Designing a minibinder against a Bacillaceae thioredoxin domain-containing protein

An arginine on one of the target's strands is the most distinctive residue of this site, placing a positive charge beside a hydrophobic phenylalanine and isoleucine. The target is a thioredoxin domain-containing protein from Bacillaceae, possibly just one domain of it, and the binder is a helical miniprotein of 88 residues. All structures and binding outcomes here come from computation, and none has been measured.

Target sequence: MEVADFAYTNQNGEEVSLSDFEGEYWLADMIFTSCPTVCPIMTPNMRELQDMAIAENLDLSFVSFSIDPENDTVEHLKGYTENIGVNDAYWDFLTGYDLEEIQAFALDSFKAPIEKTEDDFLHSTRFFLIDGEGKVVRIYDGLASDLSDIKADIQRTVK

Starting binder sequence: QSERERVIEEYIEELEEILRGLSPEERREVIDFVEKFLKAYLGAESEERRAEVIAESYRVRRRAGPSPRVRKAQFLAMMLIDMIFPAR

This is the structural model for those sequences.
């Protein structure tokens, strides 16, 4: 399972590409800012993993791919990240594509289908740990209520 | 009751609503899909293989062309199964 090549735009209007992560581990998920169900669990969980990575001095970057890019514009993602208080220096929230592109990318890279319904988006609730060669080496439960095992595994893996 | 359980309950309620509106033939399509999916999913030995089973099942149903309501029910069922069986 390998991440496909990409070049997308983060919440600061900067281009972020797969090559920016060469030689580095990164943790990825798929979200949308208007998600009322799973993202209110997933995003705090990913933030807790970022807090752990900082506290342990792990070289780990974080990427959230928007699956609703029409509404999740660069400006909207900037406000969202400020509102939830993420450490912006090590976490990119990506947009700058259409739904068809992110559907193909996520299915190819993560085996993660995205289905837009009338009122919602259905998507994976997993976190994907990617190594410095672009390979997905771990898949975690993004809805976990206890992150202790995930934290321990990340620490063992991202040395 | 955790927030995870609340999300699962919401997805179950949505799936029940869809199933209630399906014909007997359409319900059979959902059941047949779920039986095949669940067998492959539970037989998967890794999270990567689980993801591959999900992607394979998604691609098959897209090509086969079931009705929009049947497709939504099938996708919800896959998501529910993936949420009920946490990462190993």

That arginine is the target's Arg126, which initially forms salt bridges with binder residues Glu47 and Asp82. The binder's helix 1 lies against target Thr37, Ile41 and Leu143, helix 3 runs along target Lys111 and Pro113, and helix 4 covers target Leu122. Each trial edits the best binder so far, called the parent sequence, and is compared with it.

Trial 1 combines E3P and A51L and is predicted to strengthen binding. In helix 3, Ala51 touches only target Lys111, whereas Leu51 reaches target Arg126, Phe128 and Ile139. Covering this largely hydrophobic patch is a plausible source of the gain, although the edits are not tested separately. Pro3, near the start of helix 1 where proline is easily accommodated, keeps the glutamate's contact with target Ile41. The binder's Tyr11 also gains a hydrogen bond to target Thr37. Both edits enter the parent sequence.

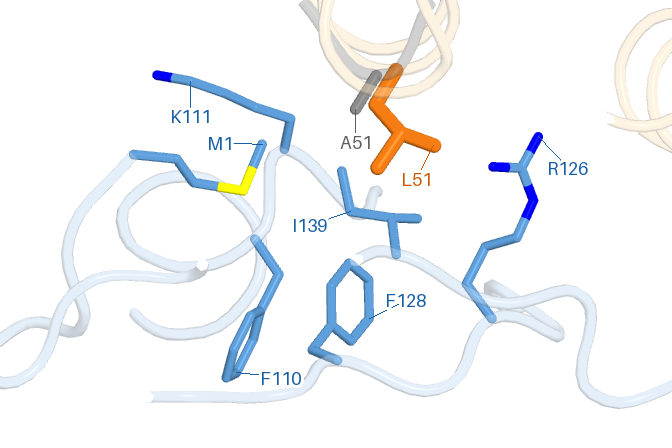
A51L among target residues including Arg126, Phe128 and Ile139, with the old side chain in gray, the new one in orange and the target's residues in blue. Dashes in these pictures mark polar contacts in a single prediction; a bond that most other predictions lack is treated as absent in the text.

Trial 2, with R4N, R71H and K72S, is expected to be a weaker binder. Asn4 still touches target Leu143 but lacks the arginine's hydrogen bond to that backbone and its salt bridge with target Asp141. In helix 4, His71 replaces a salt bridge to target Glu115 with a hydrogen bond, and Ser72 no longer reaches target Thr117. The binder's Arg61 also loses its pairing with Glu115, so the cost may lie in several losses together. The parent sequence stays.

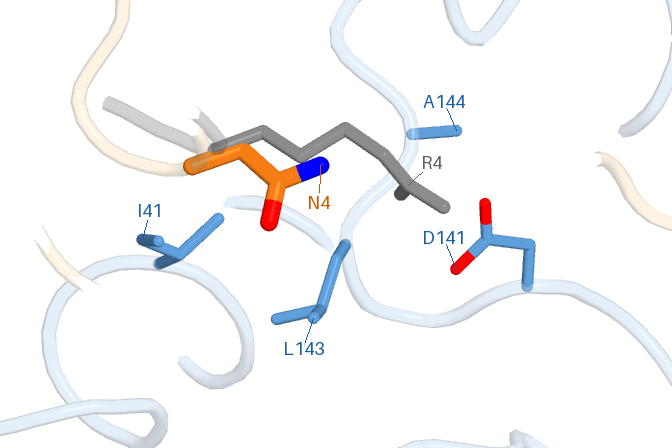
R4N with target Ile41, Asp141, Leu143 and Ala144.

Trial 3 makes V7A, E10V and R71S, with little predicted effect on binding. In helix 1, position 7 only grazes target Thr37, Val38 and Ile41 as either valine or alanine, while Val10 sits more closely against Thr37 than the glutamate does. Ser71 hydrogen-bonds to target Glu115 in place of the salt bridge, suggesting that this charge pair is dispensable. None of the edits is kept.

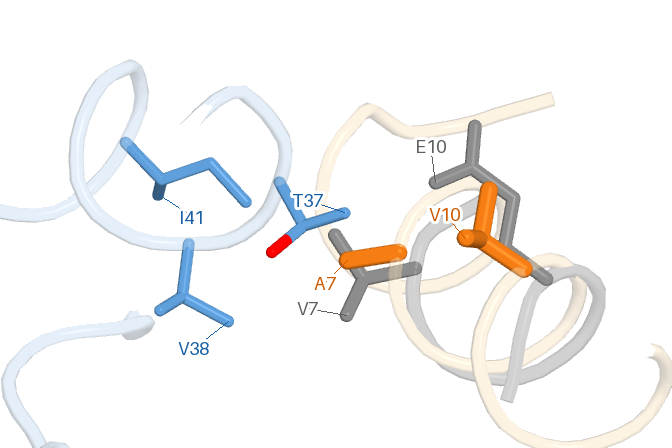
V7A and E10V beside target Thr37, Val38 and Ile41.

In trial 4, Y11Q, E52P and M79Y are predicted to destabilize the complex. Gln11 gives up the tyrosine's packing and hydrogen bond with target Thr37. In helix 4, Tyr79 leaves target Leu122 for Pro113, His123 and Ser124, bonding to the Pro113 backbone. Position 52 hardly meets the target before or after, but a proline within helix 3 could strain the fold. Any of the three may be responsible, and all are dropped.

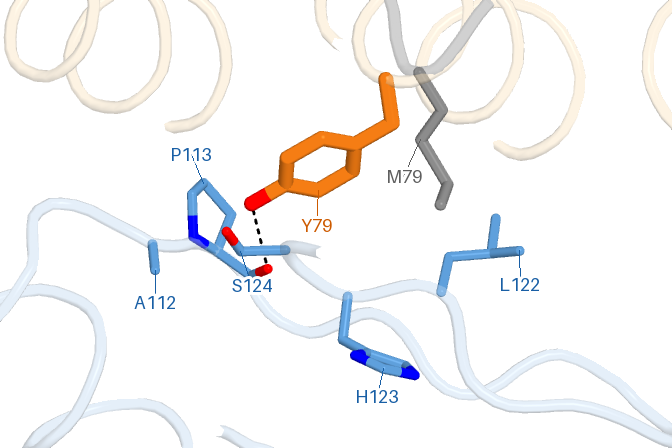
M79Y with target residues including Pro113, Leu122, His123 and Ser124.

Trial 5 pairs E13R with M79Q and leaves predicted binding about the same. Position 13 in helix 1 has no lasting target contact with either charge. Gln79 trades methionine's packing against target Leu122 for a hydrogen bond to the backbone of target His123, apparently an even exchange. The parent sequence is unchanged.

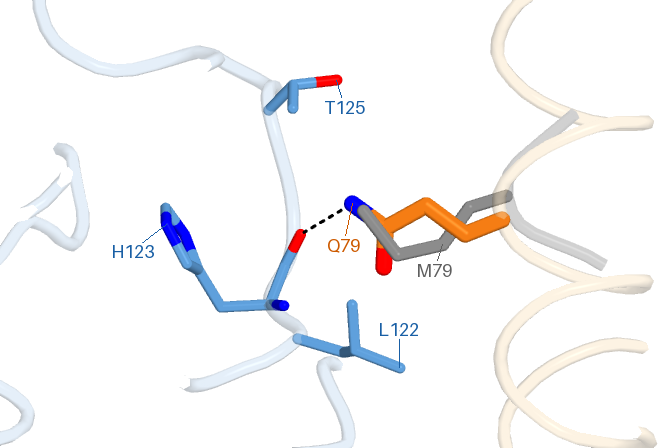
M79Q near target Leu122, His123 and Thr125.

The edits of trial 6, R4W, L51Y and M79A, are predicted to weaken binding greatly. Trp4 retains contact with target Leu143 but loses the arginine's polar interactions. Tyr51 still touches target Ile139 and hydrogen-bonds to Arg126, but leaves Phe128 and lies against Met1 and Lys111. The binder's Glu47 loses its salt bridge with Arg126, and Ala79 falls short of target Leu122. The ring at 51 may fit poorly, though the other edits could share the blame. All three are discarded.

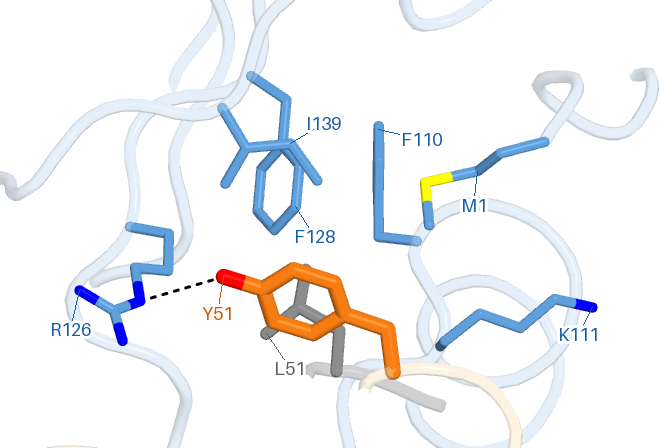
L51Y with target Met1, Phe110, Lys111, Arg126, Phe128 and Ile139.

Trial 7 introduces P3R and M79A and is expected to give a weaker binder. Arg3 rests on target Ile41 just as proline does, so its contacts reveal little. Ala79 again loses target Leu122, and the binder's Tyr11 shifts onto that leucine, giving up its hydrogen bond to target Thr37. Space left by the short alanine may explain the result, but an effect of P3R cannot be excluded. Neither edit is retained.

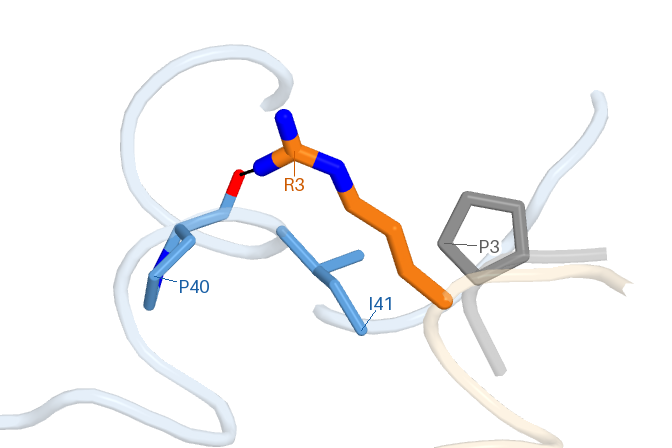
P3R beside target Pro40 and Ile41.

With R4M, R61I and D82E, trial 8 is predicted to bind about as well as the parent sequence. Met4 keeps only the packing against target Leu143, and Ile61 in helix 3 loses the salt bridge to target Glu115. Glu82 in helix 4 preserves the charge pairing with target Arg126. The lost salt bridges seem dispensable, or are offset by new hydrogen bonds from the binder's Tyr41 to Arg126 and Tyr58 to Glu115. The edits are not carried forward.

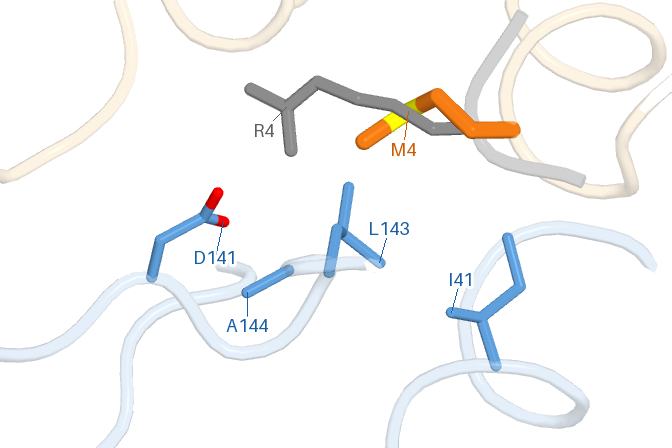
R4M with target Ile41, Asp141, Leu143 and Ala144.

Trial 9 brings together E14R, R49Q and F75A and is predicted to stabilize the complex. In helix 1, Glu14 has no steady partner, whereas Arg14 forms a salt bridge with target Asp120, to which the binder's Tyr11 now also hydrogen-bonds. In helix 4, Ala75 gives up most of the phenylalanine's packing against target Pro113, Glu115 and Leu122. Position 49 stays off the interface. A better charge match to the acidic stretch around Asp120 may help, as may removing a bulky ring, but their effects cannot be separated. All three edits join the parent sequence.

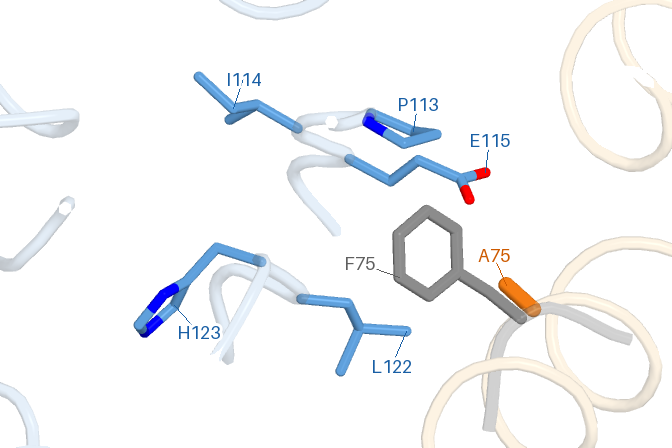
F75A with target residues including Pro113, Glu115 and Leu122.

For trial 10, K36R and A87P, predicted binding is essentially unchanged. Position 36 in helix 2 remains out of contact. In the binder's tail, Ala87 only brushes target Asp141, while Pro87 lies against Arg126, Ile139, Tyr140 and Asp141. The added contact brings no evident benefit, and the parent sequence stands.

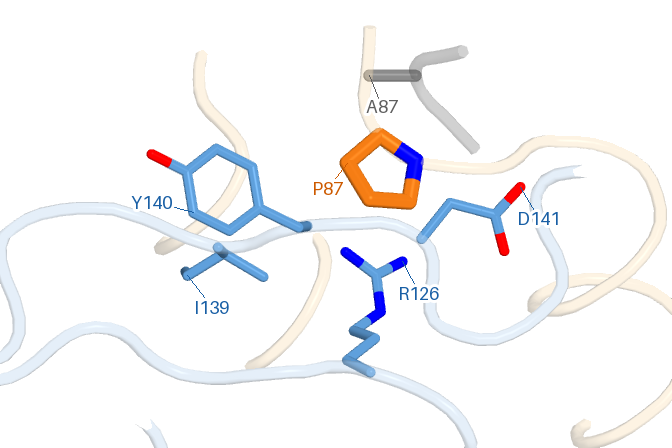
A87P against target Arg126, Ile139, Tyr140 and Asp141.

Trial 11, carrying L51W, Y58W and M79L, is expected to be a much weaker binder. Trp51 keeps target Lys111 and Ile139 and adds Met1, but loses Arg126 and Phe128. Further along helix 3, Trp58 exchanges target Leu107 for Ile114, while Leu79 keeps target Leu122 and exchanges Val38 for His123. The binder's Val7 and Tyr11 both leave target Thr37, suggesting that the large rings alter how the binder sits. The edits are set aside.

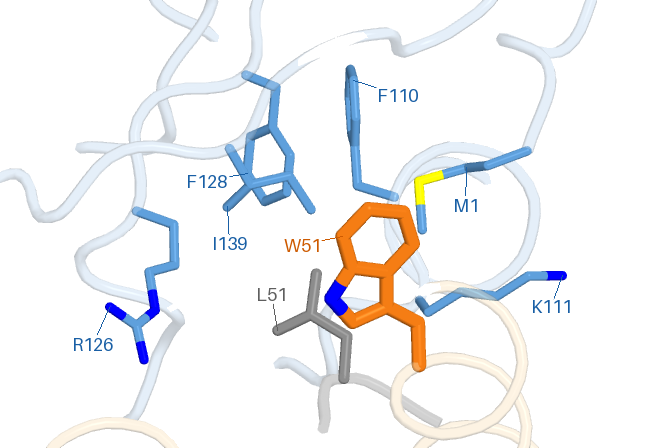
L51W with target Met1, Phe110, Lys111, Arg126, Phe128 and Ile139.

In trial 12, E10Y, A55N and A75R are predicted to destabilize the complex substantially. Tyr10 makes closer contact with target Thr37, and Arg75 lies against target Glu115, Thr117 and Leu122, forming a salt bridge with Glu115. In helix 3, however, Asn55 loses the alanine's packing against target Lys111, and the binder's Arg14 parts from target Asp120. The larger side chains may disturb the fit more than their new contacts repay. None is adopted.

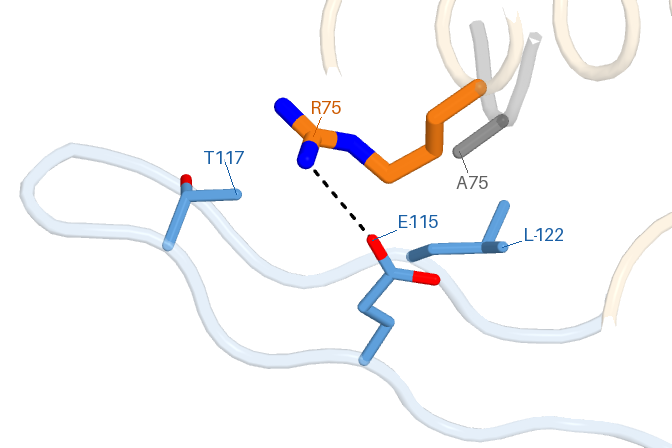
A75R with target Glu115, Thr117 and Leu122.

Trial 13 tests R4Q, Y11H and Y58L, and predicted binding holds about level. Where Arg4 now only rests on target Leu143, Gln4 hydrogen-bonds to its backbone and touches target Ile41 and Ser145. His11 stays against target Thr37 without the tyrosine's hydrogen bonds, and Leu58 keeps target Pro113 and Glu115 while swapping Leu107 for Leu122. The binder's Arg14 gains a salt bridge with target Asp119. Gains and losses may cancel, and the parent sequence remains.

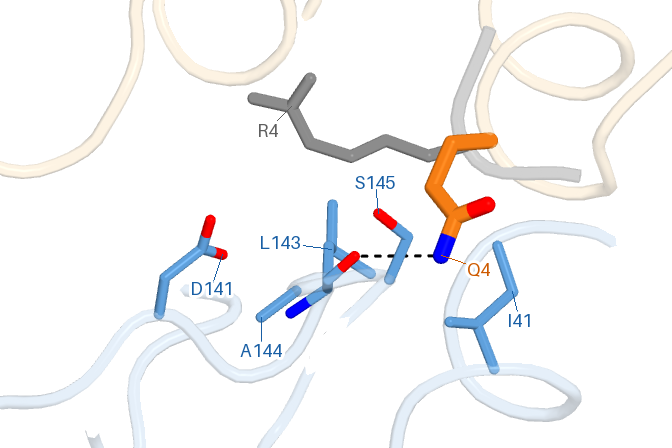
R4Q with target residues including Ile41, Leu143 and Ser145.

Y41F and I84R, in trial 14, neither strengthen nor weaken predicted binding appreciably. Phe41 in helix 2 lacks the hydroxyl that bonds to target Arg126, and position 84 in helix 4 has no stable target contact either way. That hydrogen bond therefore appears to contribute little. Neither edit is kept.

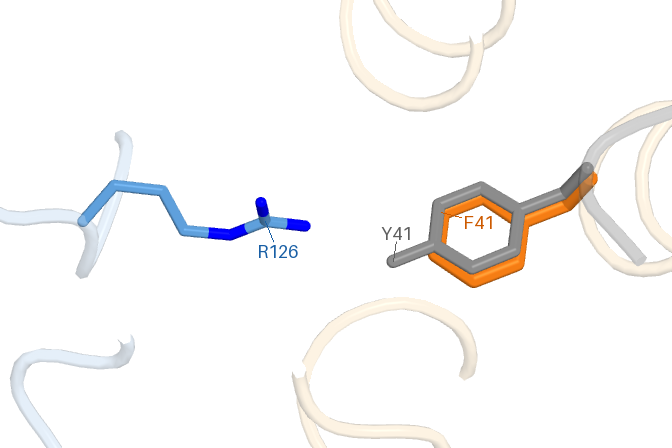
Y41F beside target Arg126.

Trial 15 combines P3A, Y41H and L51F and is predicted to weaken binding sharply. Ala3 still touches target Ile41, and His41 loses the bond to target Arg126, a loss tolerated in trial 14. Phe51 keeps all of leucine's partners and adds target Met1, while the binder's Glu48 loses Met1 and Lys111. These contacts do not explain so large a drop, though a poor fit of the ring would agree with the tyrosine and tryptophan results. The edits are dropped.

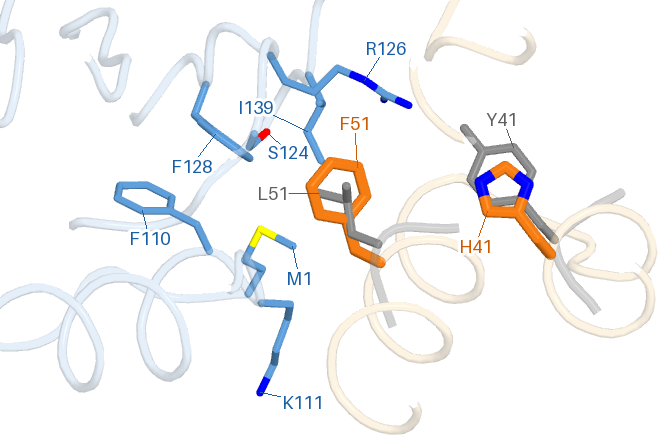
L51F and Y41H with target residues including Met1, Lys111, Arg126, Phe128 and Ile139.

The best design overall comes from trial 9 and carries E3P, E14R, R49Q, A51L and F75A. It is expected to be a much stronger binder than the starting design, and its interface is modelled with confidence.

Final binder sequence: QSPRERVIEEYIERLEEILRGLSPEERREVIDFVEKFLKAYLGAESEEQRLEVIAESYRVRRRAGPSPRVRKAQALAMMLIDMIFPAR

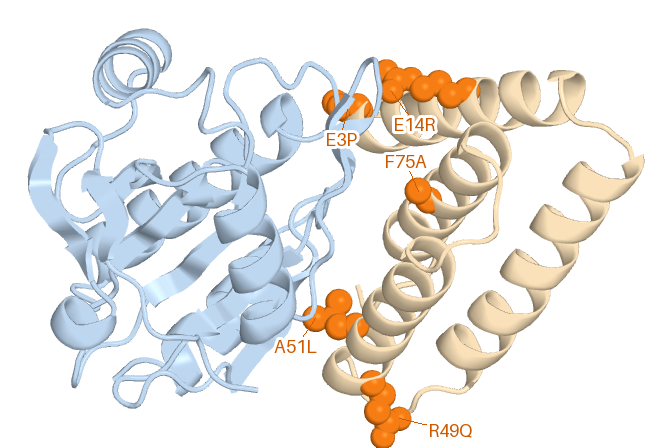
The whole final complex, with the target in pale blue, the binder in pale orange and the side chains that differ from the start as orange spheres.

For this target, the predictions favor leucine at binder position 51, against target Arg126, Phe128 and Ile139, with the binder's acidic residues at 47 and 82 pairing with Arg126. They favor Arg14 and Tyr11 facing target Asp120 and Thr37, and a long, flexible side chain at 79, either methionine on target Leu122 or glutamine bonding to the nearby backbone. The best design also has proline at 3, alanine at 55 and 75, and tyrosine at 58 over target Pro113, where leucine is tolerated too.

The predictions argue most consistently against aromatic rings at binder position 51 and alanine at 79, and more tentatively against enlarging 55 and 75, although each of these changes comes with other edits. The salt bridges from binder positions 4, 61 and 71 and the hydrogen bond from 41 appear replaceable, and extra contact alone is no reliable sign of stronger predicted binding.